User: The target is a DUF3866 family protein from Promicromonosporaceae.

Target sequence: MITWRTATVVSHAKAWTGAQELNVKLHTPLPGRPDDPHATVRALAYTQLVGTPHPGDHVLLNVSALARGLGTGGYALVVGLGQDSVAGP

Starting nanobody: QVQLQESGGGLVQAGGSLRLSCAKSGRNSIINLAGWFRQAPGKEREFVAAINFVVGSTNYADSVKGRFTILRDKGMNTAYLQMNSLEPEDTAVYYCAAVIQDLDTLEINLFWGQGTQVTVSS

Backbone model:
């Protein structure tokens, strides 16, 4: 099951060819984690598919790995920017 | 082990149509995002189209808008590129890329196909 959240980009982190890691602040808490209602989590954007989000942008995330509590090794995946569209490069 | 396989390329006359497919192998995984890119000889690889497999939103390069349509299957295993009104300038190797989520581990990775040749003759 895919769990979705919206978030605001706080900052860029590591980048490599075709990918941008982000720190993002969730607008709604992860399921099962109400004690951190505006958590900052790591997200990954595959920039050739969605473009490069910038600090202050709103993003749509797949948070399924984070929501299941499978450790902290996974990322939320950026699947859209504030227009609910997938951007090219 | 997940792999992407493109198919549907070939030779077509200008004004014709082709439909490319990009199929994911492997079990218990789904496509989140997919896109098509192309590279003509002597040129850089360029973006063609992308689709979000869950919400269905799409984006296109200006050069293909109105002529190409990116589609997905309901099973989240295959992306398609319907190419209409083909022009000689569309001649390229077409590559599929997909962001695939393993449903057991929930890990997300980007995969590329090996490419399929499209040749549009005048």

All structures and binding outcomes discussed here are computed predictions, not measurements.

What does I30D+L103F do to the nanobody?

Reply: It is predicted to weaken binding. In CDR1, I30 rests against target I2, a hydrophobic contact that aspartate loses. Neither side chain at CDR3 position 103 engages steadily, so I30D is the likelier cause.

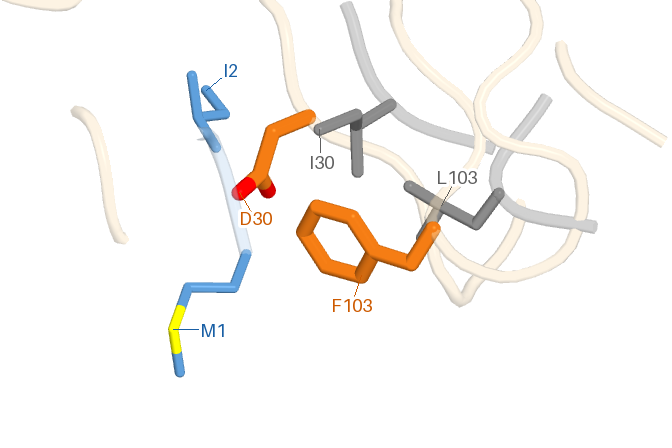
I30D+L103F near target M1 and I2, with old side chains gray, new ones orange and target residues blue. Each close-up shows one of several predicted models, with close polar atoms joined by dashes; a bond that most other predictions lack is treated as absent in the text.

User: What about T58V+L106A?

Reply: This candidate is predicted to be neutral. In CDR3, L106 lies against target A65, R68 and L70, while the smaller alanine meets S64 and A65. In CDR2, T58V gives up only a marginal touch on target V86.

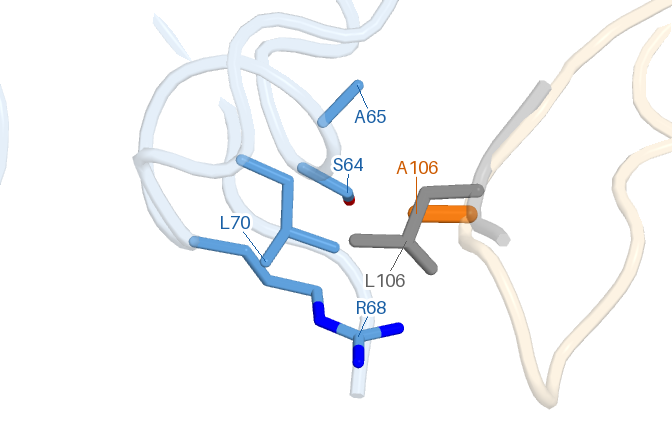
L106A beside target S64, A65, R68 and L70.

User: And S57I+L110I?

Reply: It ranks level with the parent, the best design so far. CDR2 loses the hydrogen bond from S57 to the backbone of target D84, which suggests that bond is dispensable. In CDR3, I110 keeps leucine's contact with target Y46, and framework W112 gains one with target Q48.

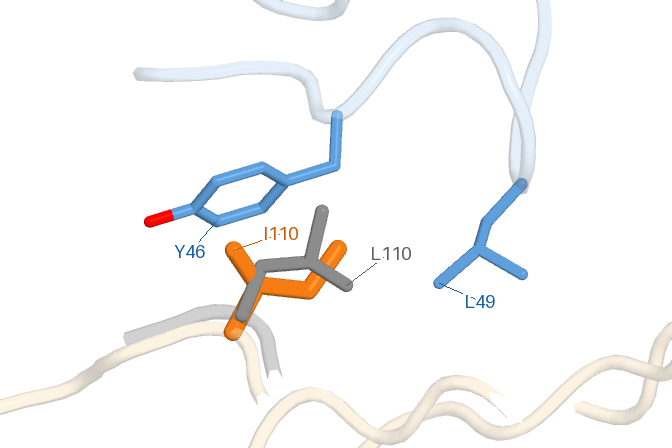
L110I with target Y46 and L49.

User: How does L33M+L110W fare?

Reply: It is predicted to destabilize the complex severely. In the parent, L33 of CDR1 sits among target L49, V50 and V79, and L110 meets target Y46. The candidate cannot be placed reliably, perhaps because longer or bulkier side chains fit these hydrophobic surfaces poorly.

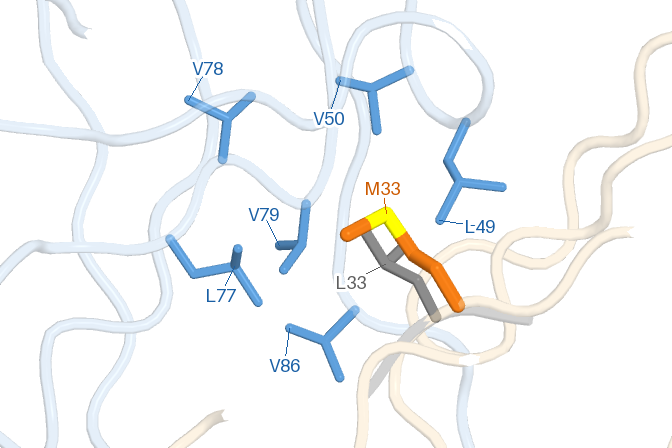
L33M among target L49, V50 and V79.

User: What happens with N52V+L110M?

Reply: Predicted binding is essentially unchanged. In CDR2, N52 hydrogen-bonds to the backbone of target V79; valine trades this for nonpolar contacts with V79 and V86. M110 reaches target L49 as well as Y46, and the binder's I108 backbone gains a hydrogen bond to Y46. These gains may offset the loss.

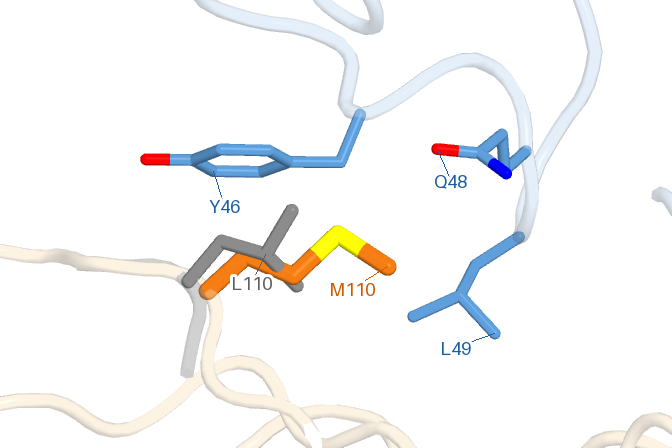
L110M near target Y46, Q48 and L49.

User: And A50W+Q101T?

Reply: It ranks far lower, with no dependable binding geometry. In CDR3, Q101 hydrogen-bonds to target N62, which threonine may be too short to reach. In CDR2, A50 grazes target L49, where tryptophan could be crowded. Either swap might be responsible.

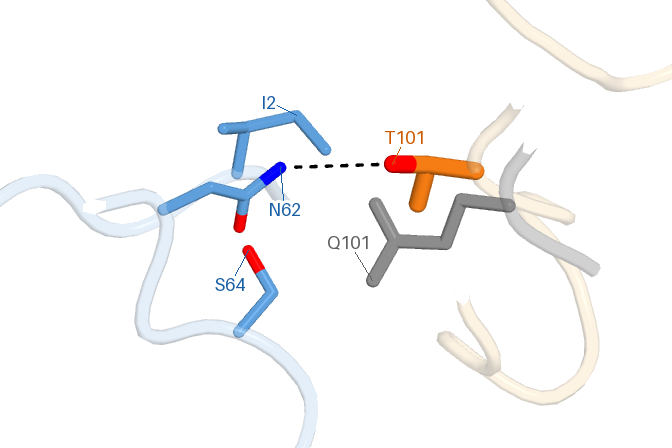
Q101T with target I2, N62 and S64.

User: What does A34W+V54W give?

Reply: It underperforms in silico. In CDR2, V54 contacts target W4, and tryptophan adds target I2. CDR1 position 34 only brushes target L49 before and after, while binder N32 gains target V79. These contacts do not explain the decline.

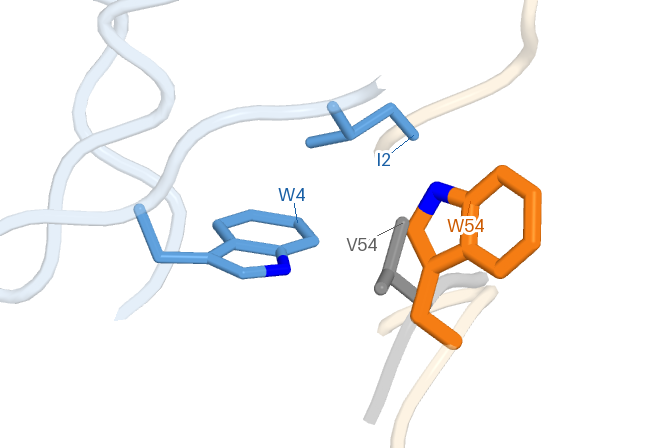
V54W beside target I2 and W4.

User: How about N52D+N59Y?

Reply: The pair is predicted to be strongly deleterious, and its placement is uncertain. In the parent's CDR2, N52 bonds to the backbone of target V79 and N59 lies against target A87. Aspartate adds a charge and cannot donate a hydrogen bond, which may matter, though tyrosine's bulk could too.

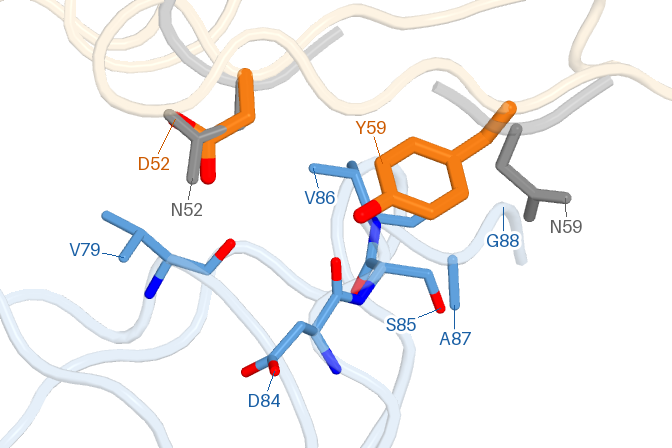
N52D+N59Y overlaid on the parent's pose, near target V79, V86 and A87.

User: And G35S+Q101S?

Reply: Binding is predicted to weaken sharply, with no trustworthy pose. In CDR1, G35 lies just within reach of target L49, possibly leaving little room for a side chain. Serine at 101 may fall short of target N62, as suspected for threonine, but neither shortening is tested alone.

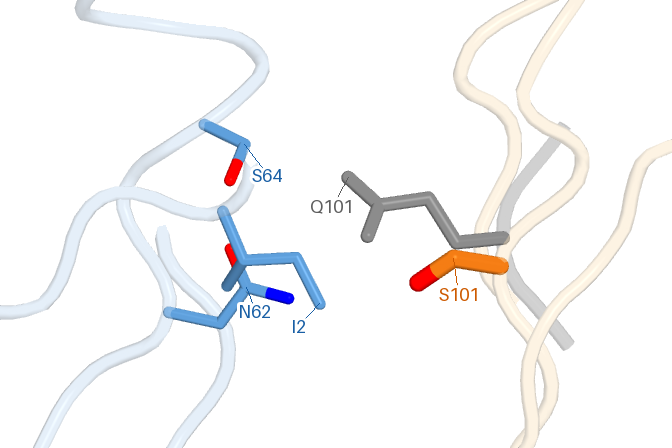
Q101S near target I2, N62 and S64.

User: What comes of L106F+I108M?

Reply: It ranks about even with the parent. F106 keeps target A65 and R68, drops L70 and adds M1, I2 and S64. Also in CDR3, M108 retains isoleucine's contact with target L77 and adds N62. Touching more of the target brings no evident advantage here.

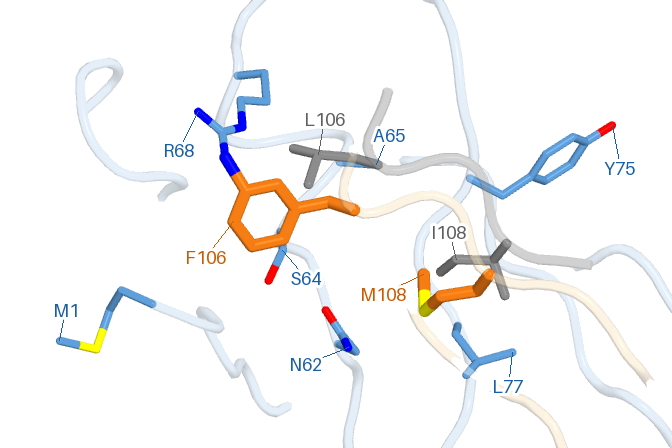
L106F+I108M with target M1, N62, S64, A65, R68 and L77.

User: And V54I+N109E?

Reply: The predicted effect is neutral. I54 only skims target I2 and W4, whereas valine sits against W4. In CDR3, position 109 stays at the fringe of target Y46, where a negative charge seems tolerated.

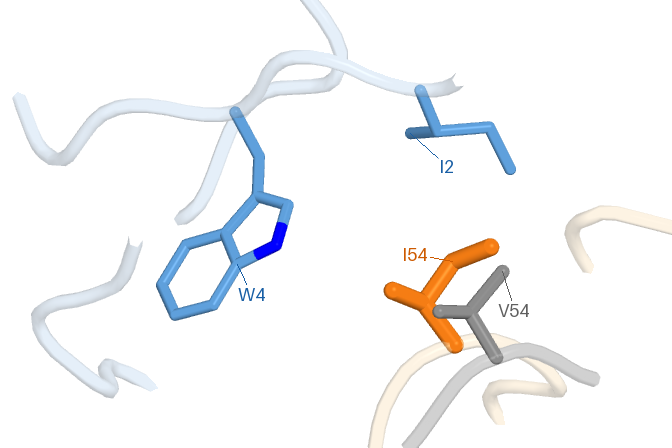
V54I beside target I2 and W4.

User: How does I30A+L33S compare?

Reply: It underperforms badly in silico and has no reliable pose. Both swaps strip hydrophobic bulk from CDR1, where I30 meets target I2 and L33 meets target L49, V50 and V79. A small, polar serine is probably a poor match for that oily patch.

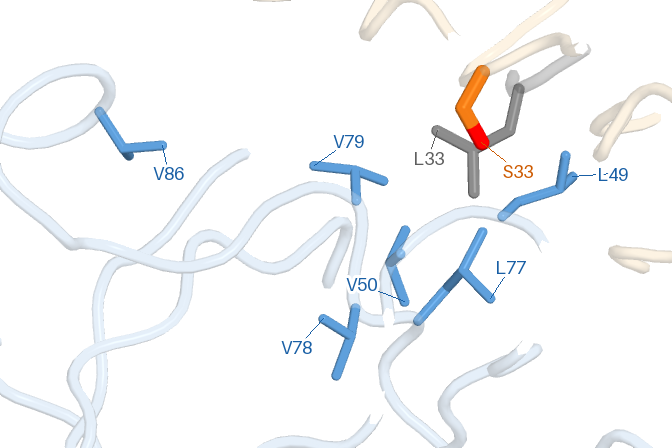
L33S among target L49, V50 and V79.

User: What about G35L+L103T?

Reply: It is predicted to destabilize the complex greatly, leaving the binding mode unresolved. L103 has no stable target contact to lose, so suspicion falls on leucine at 35 crowding target L49. That would fit the earlier result with serine there.

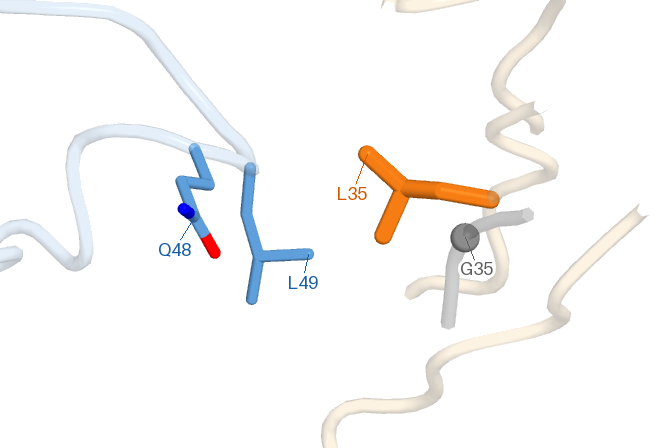
G35L next to target Q48 and L49.

User: And N52S+N109D?

Reply: This candidate is predicted to strengthen binding greatly and replaces the starting design as the parent. S52 keeps the hydrogen bond to the backbone of target V79, and binder N32 and V54 now also contact V79. D109, like asparagine, hardly reaches target Y46. The shorter serine may let the loops settle closer, although the two swaps are not separated.

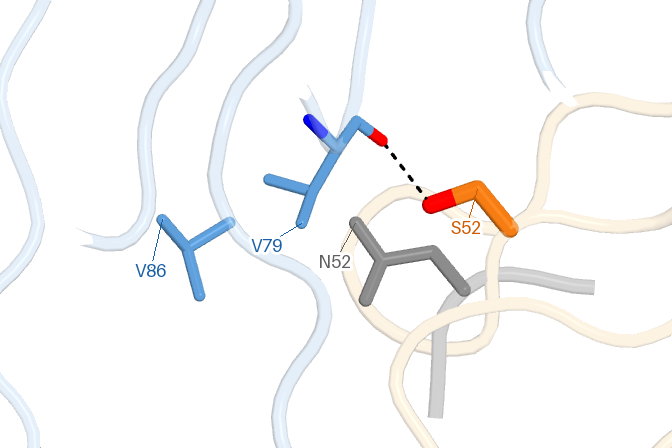
N52S with target V79 and V86.

User: What does N59I+L110F do?

Reply: It is predicted to be beneficial, and both swaps carry forward into the next parent. N59 has no steady partner at this stage, whereas isoleucine meets the similarly hydrophobic target V50. F110 keeps the contact with target Y46, now between two aromatic side chains, and framework F47 gains target Q48. Either swap could supply the benefit.

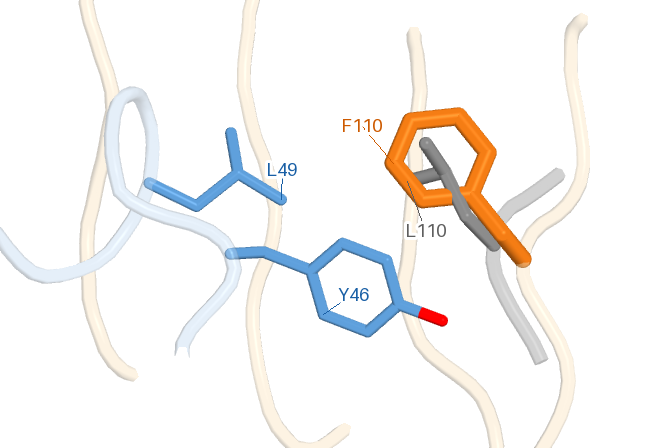
L110F beside target Y46 and L49.

User: How about I30L+L106K?

Reply: It ranks far below the new parent and cannot be positioned with confidence. In that parent, I30 contacts target I2, and L106 contacts target S64 and R68. Lysine could be repelled by the arginine, though the altered branching at 30 may also count.

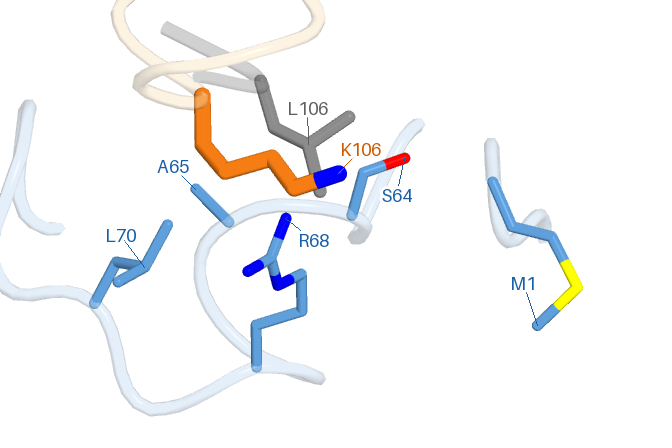
L106K overlaid on the parent's pose, near target S64, A65 and R68.

User: And L33A+L103R?

Reply: A large loss of binding is predicted, with no convincing pose. Alanine would probably leave a gap where L33 meets target L49, V50 and V79. L103 now rests on target I2, so arginine also puts a charge at a hydrophobic contact.

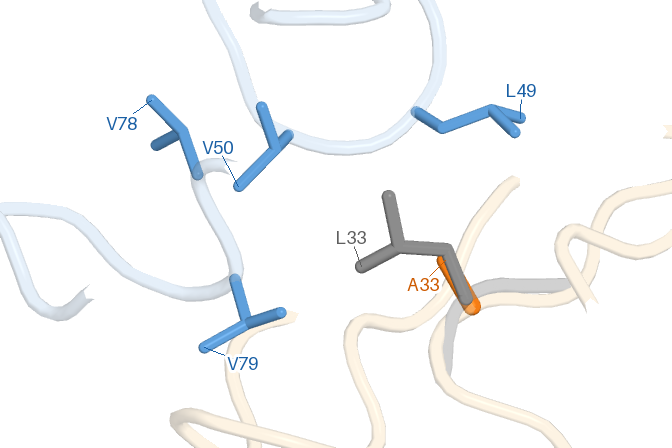
L33A overlaid on the parent's pose, with target L49, V50 and V79.

User: What happens with I51V+S52A?

Reply: It is predicted to be highly deleterious. Alanine lacks serine's hydroxyl and loses the bond to target V79, which it now only grazes. Binder V54 also loses its V79 contact and its backbone hydrogen bond with target A87. CDR2 position 51 has no steady target contact either way, so S52A is the likelier cause. Unlike valine earlier, alanine may be too small to compensate through packing.

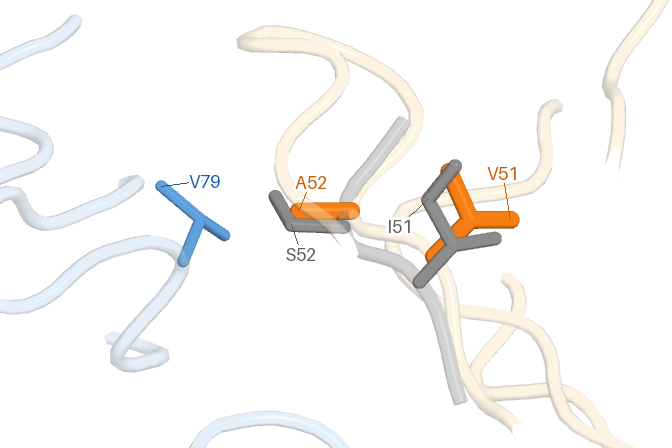
I51V+S52A near target V79.

User: And V54Y+V99F?

Reply: It ranks much lower. Y54 keeps target W4 and adds L60, but loses valine's contacts with V79 and V86 and the backbone bond with A87. In CDR3, F99 adds target L49 to valine's partners, Y46 and L77. Binder Q101, L106 and I108 gain contacts, yet N32 loses target L77 and V79, and F110 loses target Y46. The larger rings may be displacing their neighbours.

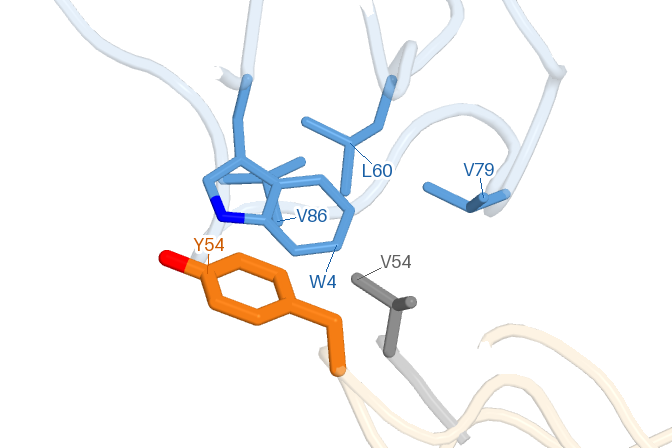
V54Y with target W4, L60, V79 and V86.

User: Which design ranks highest overall?

Reply: The one carrying N52S+N59I+N109D+L110F, which ranks far above the start and has a confidently predicted interface.

Final sequence: QVQLQESGGGLVQAGGSLRLSCAKSGRNSIINLAGWFRQAPGKEREFVAAISFVVGSTIYADSVKGRFTILRDKGMNTAYLQMNSLEPEDTAVYYCAAVIQDLDTLEIDFFWGQGTQVTVSS

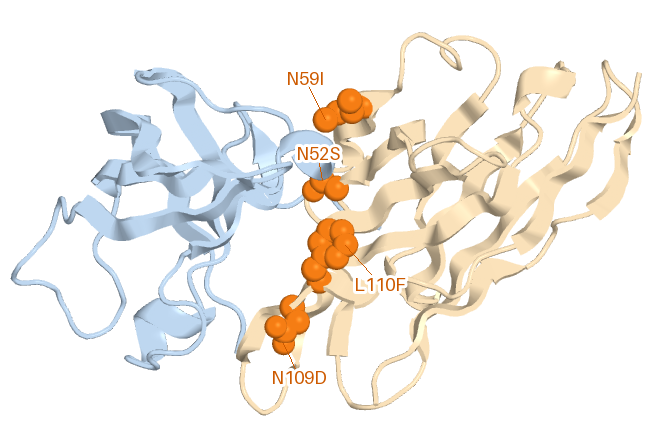
The final complex, with the target pale blue, the binder pale orange and the side chains changed from the start as orange spheres.

User: What does this target want from a binder?

Reply: The predictions favor closely fitting hydrophobic side chains. Binder L33, F37, A50 and I59 cover the target patch around L49 and V50, while V99, I108 and F110 cover target Y46 and L77. Binder I30 and L103 meet target I2, and a compact V54 fits against target W4, V79 and V86.

Among polar contacts, they favor a small hydrogen-bonding serine at binder position 52, facing the backbone of target V79, and retaining N32 and Q101 for target N62. In the final model, the binder's V54 backbone and framework K74 also bond to the backbone of target A87.

Binder positions 106, 108 and 110 accept some hydrophobic variety. The changes to avoid are replacing I30, L33 or G35, shortening Q101, putting large aromatics at 50, 54 or 99, using alanine or aspartate at 52, and adding positive charge at 103 or 106. Since every swap comes paired with another, these preferences remain inferences.